Substitutions in a minibinder against a ParE-like toxin

The target was a ParE-like toxin domain-containing protein from a type II bacterial toxin-antitoxin system.

Target sequence: MSEEQNEKKIEVYQTRRFAKALDKLSEALQAIVEDEIDTIVANPTIGEQKRGDLSFLRVHKFQLNNRLTLLGYSWVEDKLELYLLSVGPHENFYQQQKQHRKADLTLIG

Starting 70-residue binder: MRVIEDRENGRIRIIYDDGTELEIVYRRLPDGRYRMRVIPLTDDPRIGYPYLVVVDEETFRRKALEIINR

A model of the two together, with the target as the first chain:
Amino acid sequence: MSEEQNEKKIEVYQTRRFAKALDKLSEALQAIVEDEIDTIVANPTIGEQKRGDLSFLRVHKFQLNNRLTLLGYSWVEDKLELYLLSVGPHENFYQQQKQHRKADLTLIG
Amino acid sequence: MRVIEDRENGRIRIIYDDGTELEIVYRRLPDGRYRMRVIPLTDDPRIGYPYLVVVDEETFRRKALEIINR
């Protein structure tokens, strides 16, 4: 009875920076990113888990407008929560994630 | 909390008591489902927002209420 709200469905959240990056894309490019998110939701471990101070981060790589694009996310398996953190080109991607590390860890819990 | 609805343009703006502010942008699709997005309006990197795209009407209503009543 008390477990009716404990669905096995994955809850998906996003950071403000992820939402802004997605919002800047054309509708066609947004659809491509959304399809890649569907792929991640179907298999949350598909992204390469990073190491060290970025061990909370998984990275899924895909082509967007003929450019290698990285989607950074965290998968919290025991809570069934997926956190979309960042999406953008490879240049400076990991340094940017280090910049956001404290806020992202606070968000994830 | 203030909720400002613009049903003509499919927008719901929510201003929570702590000053957090976001907007739900939605559109009813021809098949009866909804495309919805959450637009964060507060510049606080510690806040997360639900990610939603295309959902059935039941999920849209439930998620919209959850966001409003958070």

All structures and binding changes described here were predicted computationally, not measured.

1. R46L replaced a binder loop arginine that packed against the target's T106. With R46L introduced, the predicted affinity fell, and the starting design remained the incumbent. The variant could not be placed on the target with confidence. A short, branched, nonpolar side chain may have lacked the reach or polarity that suited this spot.

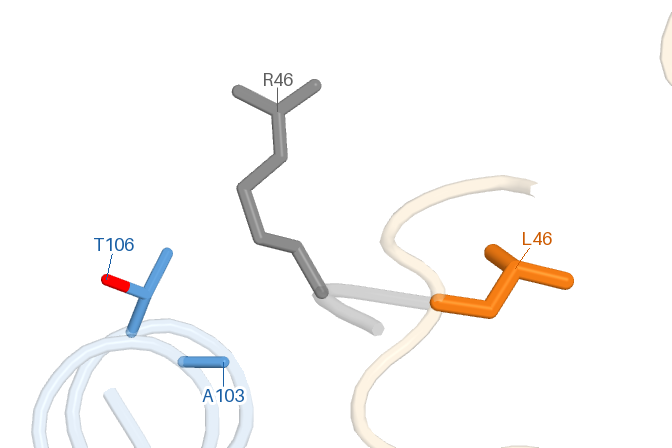
R46L near target A103 and T106, overlaid on the earlier pose, with the old side chain gray, the new one orange and target residues blue, as in all close-ups. Only one of the repeated predictions is pictured each time, with dashes for its possible hydrogen bonds; the description keeps to bonds found in a majority of the models.

2. Y51H changed a tyrosine in the binder's fifth strand that paired its backbone with target V12 and packed against target V12, Q14, I37 and L84. The change seemed to hurt predicted binding badly, and no reliable binding arrangement emerged. Histidine offers the same backbone groups, but its smaller, more polar ring probably covered this largely hydrophobic patch poorly.

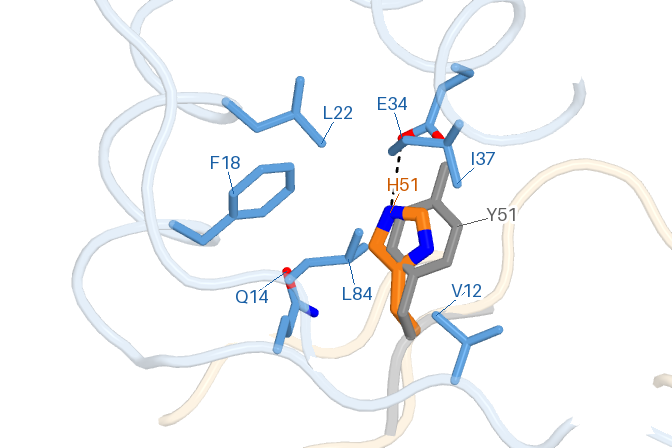
Y51H among target V12, Q14, F18, L22, E34, I37 and L84.

3. K63M exchanged a lysine in the binder's helix that formed a salt bridge with target E11. The variant lost much of its predicted affinity, and its position on the target became uncertain. Methionine is nearly as long as lysine but uncharged, so the likely cost was the attraction to the glutamate.

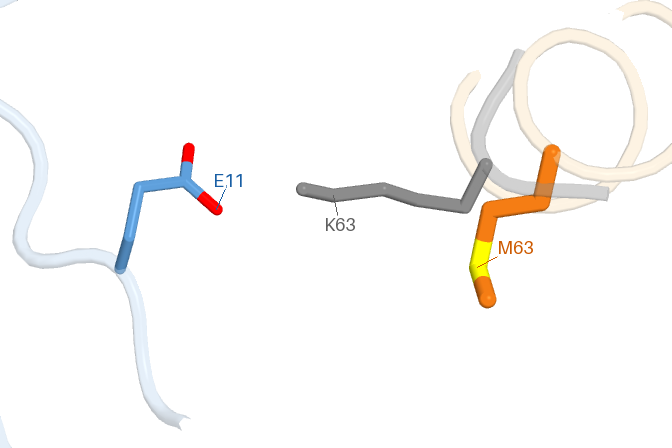
K63M near target E11, overlaid on the earlier pose.

4. R37K altered an arginine in the binder's fourth strand that made a salt bridge with target D23. The variant's predicted affinity increased, and it became the incumbent. Lysine kept both the positive charge and the bridge to D23. Its slimmer tip may have fitted more easily, although the contacts did not explain the gain.

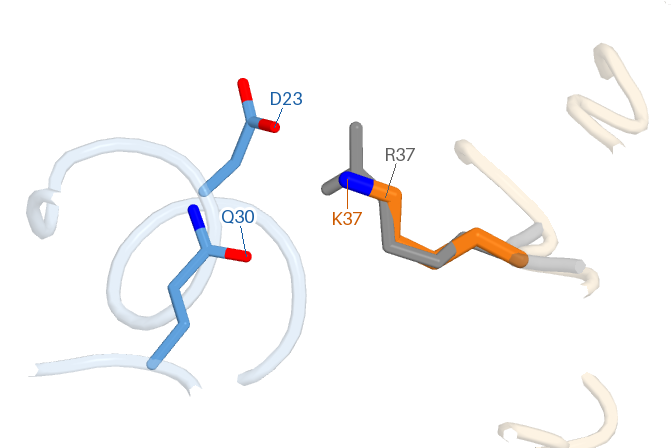
R37K with target D23 and Q30.

5. I47G removed the side chain of a binder loop residue that only grazed target Q14 and L107. With I47G, the binder was predicted to grip the target far worse than the incumbent did, and it had no dependable placement. Such light contacts hardly accounted for so large a loss. Glycine allows many more backbone conformations, so it may have loosened the loop leading into the fifth strand.

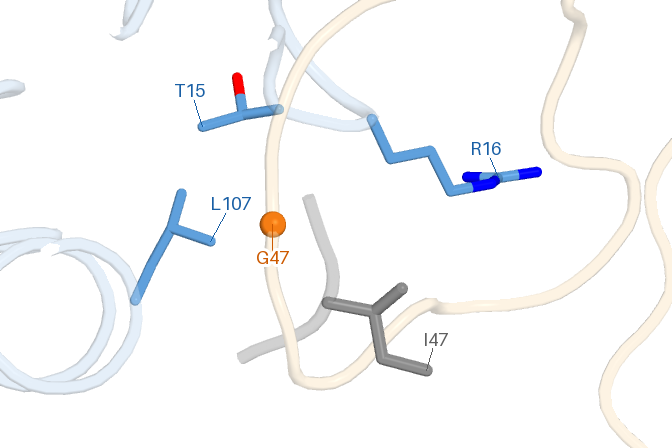
I47G near target T15, R16 and L107, overlaid on the earlier pose.

6. P45F substituted a proline in the same binder loop, where it rested against target A103. With P45F introduced, the computed affinity fell sharply, and the complex could not be modelled confidently. Proline restrains the backbone and takes little room. Phenylalanine may have relaxed the loop, crowded the target, or both.

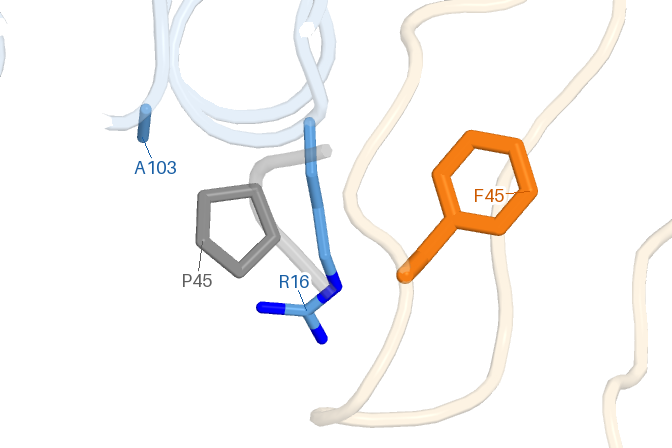
P45F near target R16 and A103, overlaid on the earlier pose.

7. P40Y changed a proline in the binder's fourth strand that packed against the target's helical residues R16 and A19. The change seemed to do serious harm to predicted binding, leaving no trustworthy pose. A large aromatic ring was plausibly too bulky for a place where the compact proline had lain close to the helix.

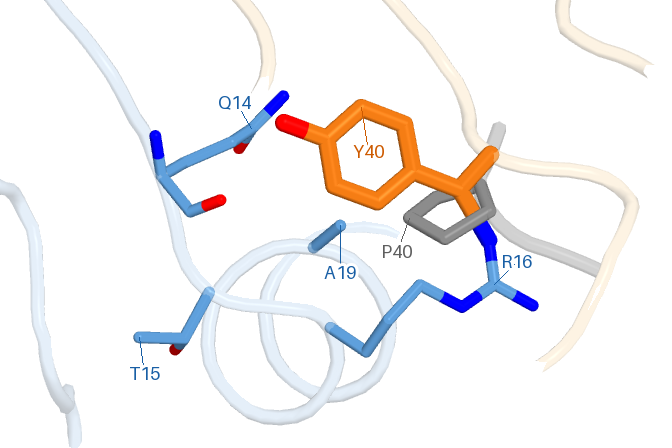
P40Y with target Q14, T15, R16 and A19.

8. D43K reversed the charge of a binder loop aspartate that packed against target R16 and formed a salt bridge with it. The variant lost a great deal of predicted affinity, and how it would sit on the target was unclear. Putting lysine beside arginine probably turned an attraction into a repulsion.

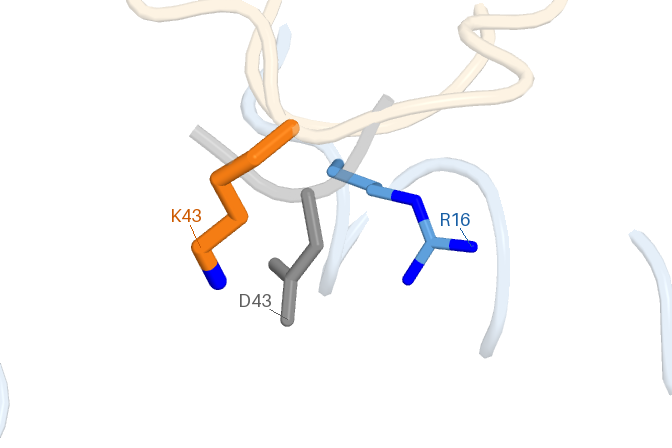
D43K near target R16, overlaid on the earlier pose.

9. Y49I replaced a tyrosine in the binder's fifth strand that made a backbone-to-backbone hydrogen bond with target Q14 and lay against target R16. The variant's predicted affinity decreased. Isoleucine, which favors strands, preserved the hydrogen bond and packed against Q14 and R16, but binder P45 lost its contact with target A103. The broad tyrosine ring may have lain better along the arginine and helped position the neighboring loop.

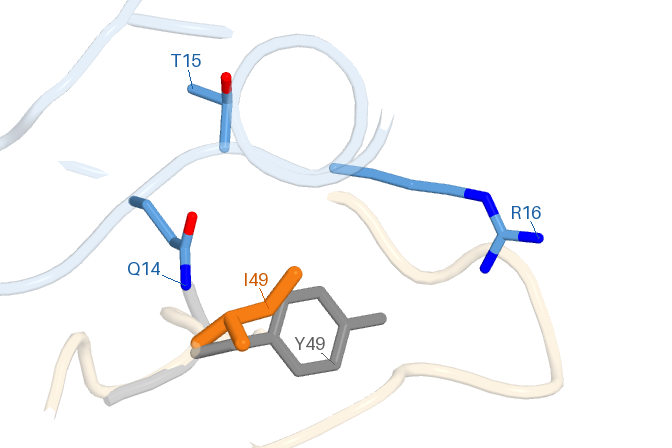
Y49I with target Q14, T15 and R16.

10. R62D reversed the charge of a binder helix arginine that sat close to the target's similarly charged K9. With R62D, the binder was predicted to grip far worse, and no convincing pose was found. Removing a repulsion should help in isolation, so that pairing did not explain the result. Aspartate is a poor helix former and may have unsettled the binder itself.

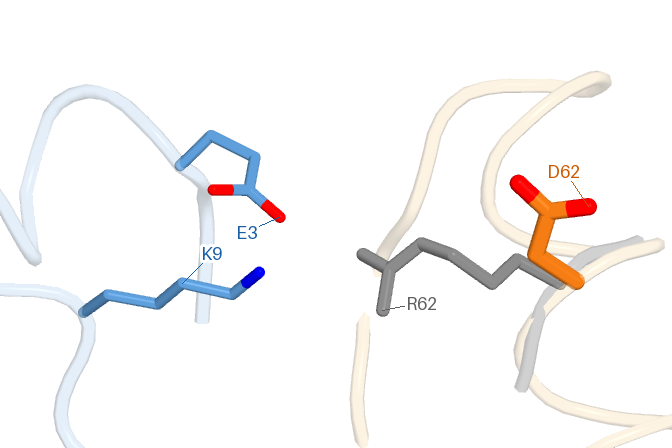
R62D near target E3 and K9, overlaid on the earlier pose.

11. I39V shortened a residue in the binder's fourth strand that had no persistent contact with the target. With I39V introduced, the predicted affinity rose, and this variant, carrying R37K as well, became the incumbent. Valine made no lasting contact either. Any benefit was presumably indirect, perhaps a subtle adjustment of the strand next to binder P40.

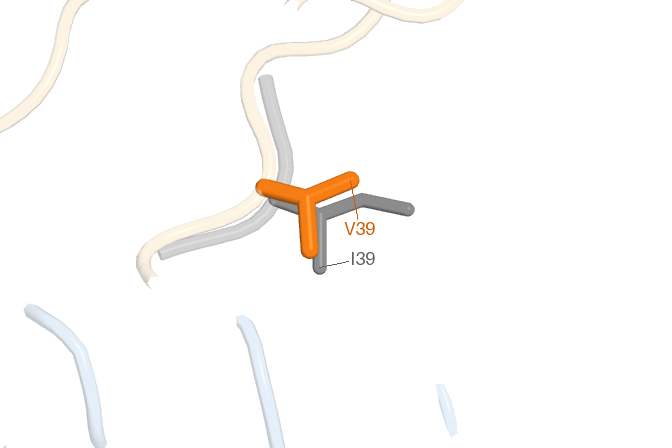
I39V, with no target residue close enough to be drawn.

12. I47G was applied to the new incumbent, in which this binder isoleucine brushed target Q14, T15 and L107. The change again seemed to hurt predicted binding severely, and the pose was again unreliable. The same result in both backgrounds supported the idea that isoleucine mattered more for the loop's shape than for direct contact.

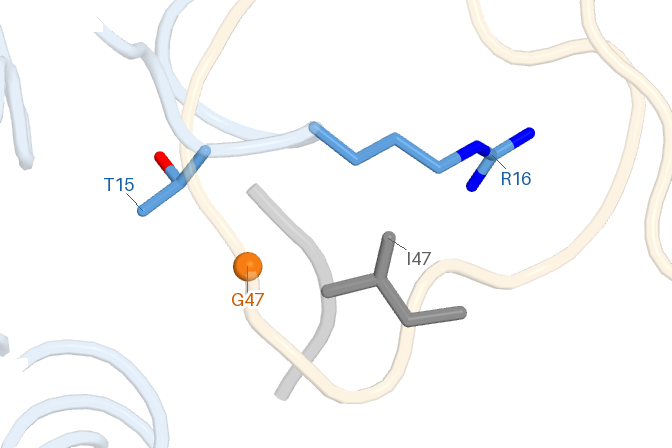
I47G near target T15 and R16, overlaid on the earlier pose.

13. V55I enlarged a binder loop valine that made only marginal contact with target E4. The variant lost much of its predicted affinity and could not be positioned with any certainty. The contacts offered no explanation for such a response to a single added carbon, though tight packing within the binder was one possibility.

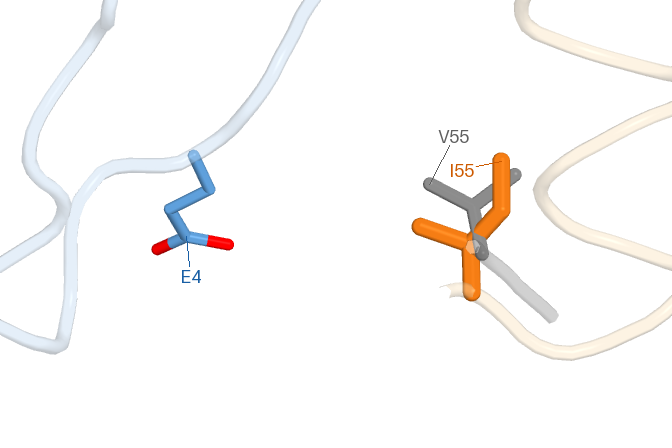
V55I with target E4.

14. V54P changed the adjacent binder loop valine, which also just skimmed target E4. The variant's predicted affinity increased greatly, and it became the incumbent, retaining R37K and I39V. The binder shifted on the target, and the proline itself only grazed target D38. Binder R27 gained a salt bridge with target E34, while binder R35 gained packing against E34 and a bridge to D38. In exchange, binder K37 lost its bridge to target D23, and binder P40 and P45 came away from target A19 and A103, respectively. Proline's constrained backbone probably favored a pose that brought the arginines onto the acidic face of the target helix.

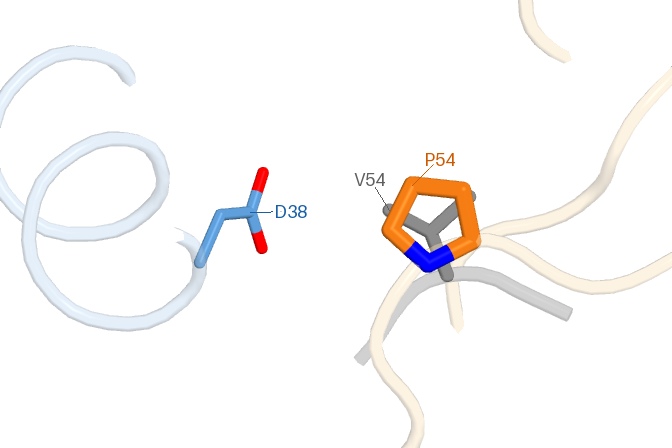
V54P near target D38, with the old binder laid onto the new pose.

15. K63M was made in this shifted complex, where the binder lysine only lightly touched target E11. With K63M, the binder was predicted to grip the target worse, and methionine held no lasting contact. The penalty was smaller than in variant 3, consistent with a charge that no longer formed a salt bridge but still offered some attraction at a distance.

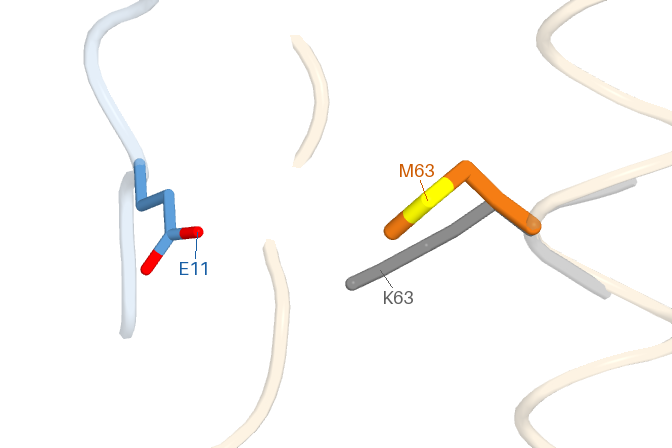
K63M with target E11.

16. K37Q neutralized the binder lysine introduced in variant 4, which by now made only glancing contacts with target Q14, L22 and Q30. With K37Q introduced, the computed affinity fell steeply. Glutamine formed a hydrogen bond with target Q14, but this evidently did not compensate. The positive charge may have mattered even without a salt bridge, given the acidic target residues in this region.

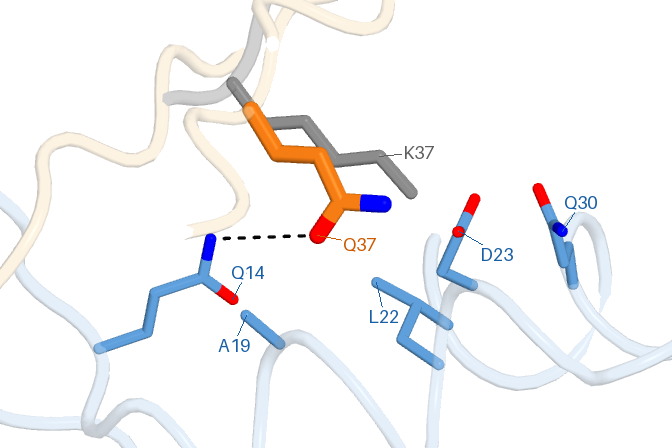
K37Q with target Q14, A19, L22, D23 and Q30.

17. K37P put proline in place of that same binder lysine, lightly touching target Q14, L22 and Q30. The change seemed to be very damaging to predicted binding, and no well-supported pose remained. Besides removing the charge, proline lacks the backbone NH used in strand pairing. What had suited the loop at binder position 54 probably disrupted the fourth strand here.

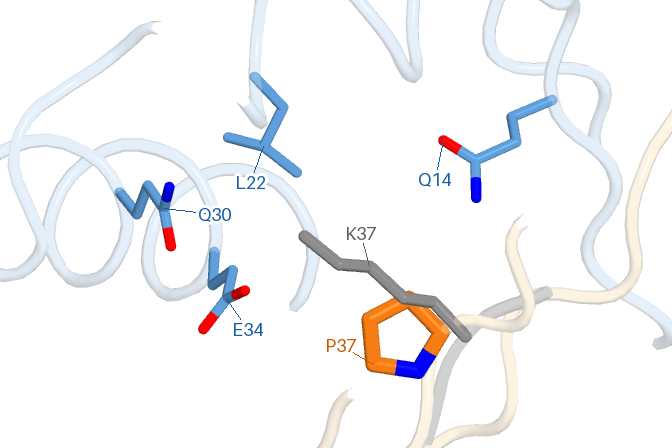
K37P with target Q14, L22, Q30 and E34.

18. R46I replaced the binder loop arginine that still packed against target T106. The variant lost a large part of its predicted affinity, and isoleucine made no sustained contact with the target. Elsewhere, binder Y49 gained packing against target R16, while binder P50 lost its packing against target Y13. Together with R46L, this suggested that the position needed arginine's length or charge, though the variants did not separate the two.

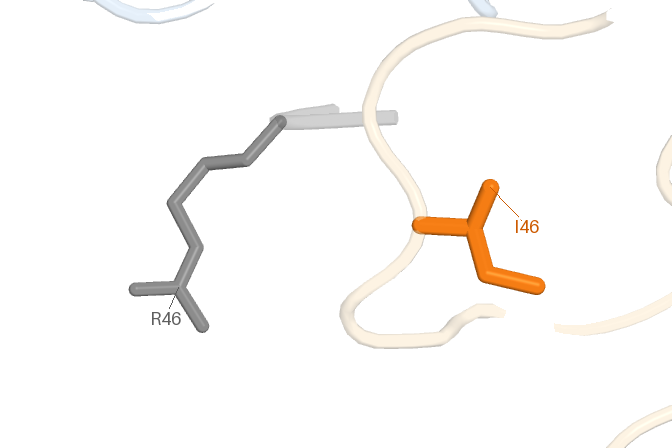
R46I, with the old binder laid onto the new pose and no target residue close enough to be drawn.

The best design overall was variant 14, carrying R37K, I39V and V54P. Its predicted binding was far better than that of the starting design, and its interface was modelled with confidence.

Final binder sequence: MRVIEDRENGRIRIIYDDGTELEIVYRRLPDGRYRMKVVPLTDDPRIGYPYLVPVDEETFRRKALEIINR

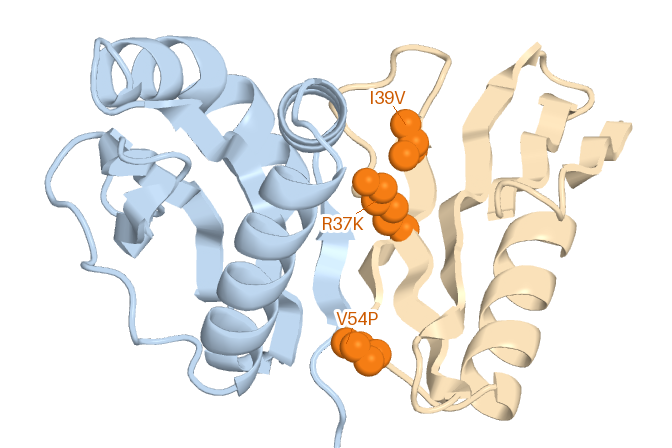
The final complex, with the target pale blue, the binder pale orange and the side chains that differ from the start shown as orange spheres.

Against this target, the predictions favored a binder that paired with the exposed strand at target V12 and Q14, using the backbones of binder Y51 and Y49, with a further hydrogen bond from the backbone of binder V38 to Q14. Tyrosine was preferred to the alternatives tried at both 49 and 51, most strongly at 51, where it covered target V12, I37 and L84. Alongside, binder P50 packed against target Y13, and binder V53 against target D38 and V41.

Around that core, the predictions favored complementary charge. Binder R27 and R35 engaged the acidic patch at target E34 and D38, although neither arginine was itself varied. Lysine did best at binder positions 37 and 63, and arginine at 46, against target T106. Target R16 was best met by a compact proline at binder position 40 and an acidic residue at 43.

The predictions also favored residues that seemed to shape the binder while making little or no contact: P54 above all, along with V39, I47 and V55. They argued against bulky aromatics at binder positions 40 and 45, glycine at 47, proline at 37, charge reversal at 43 or 62, and uncharged replacements at 37, 46 or 63.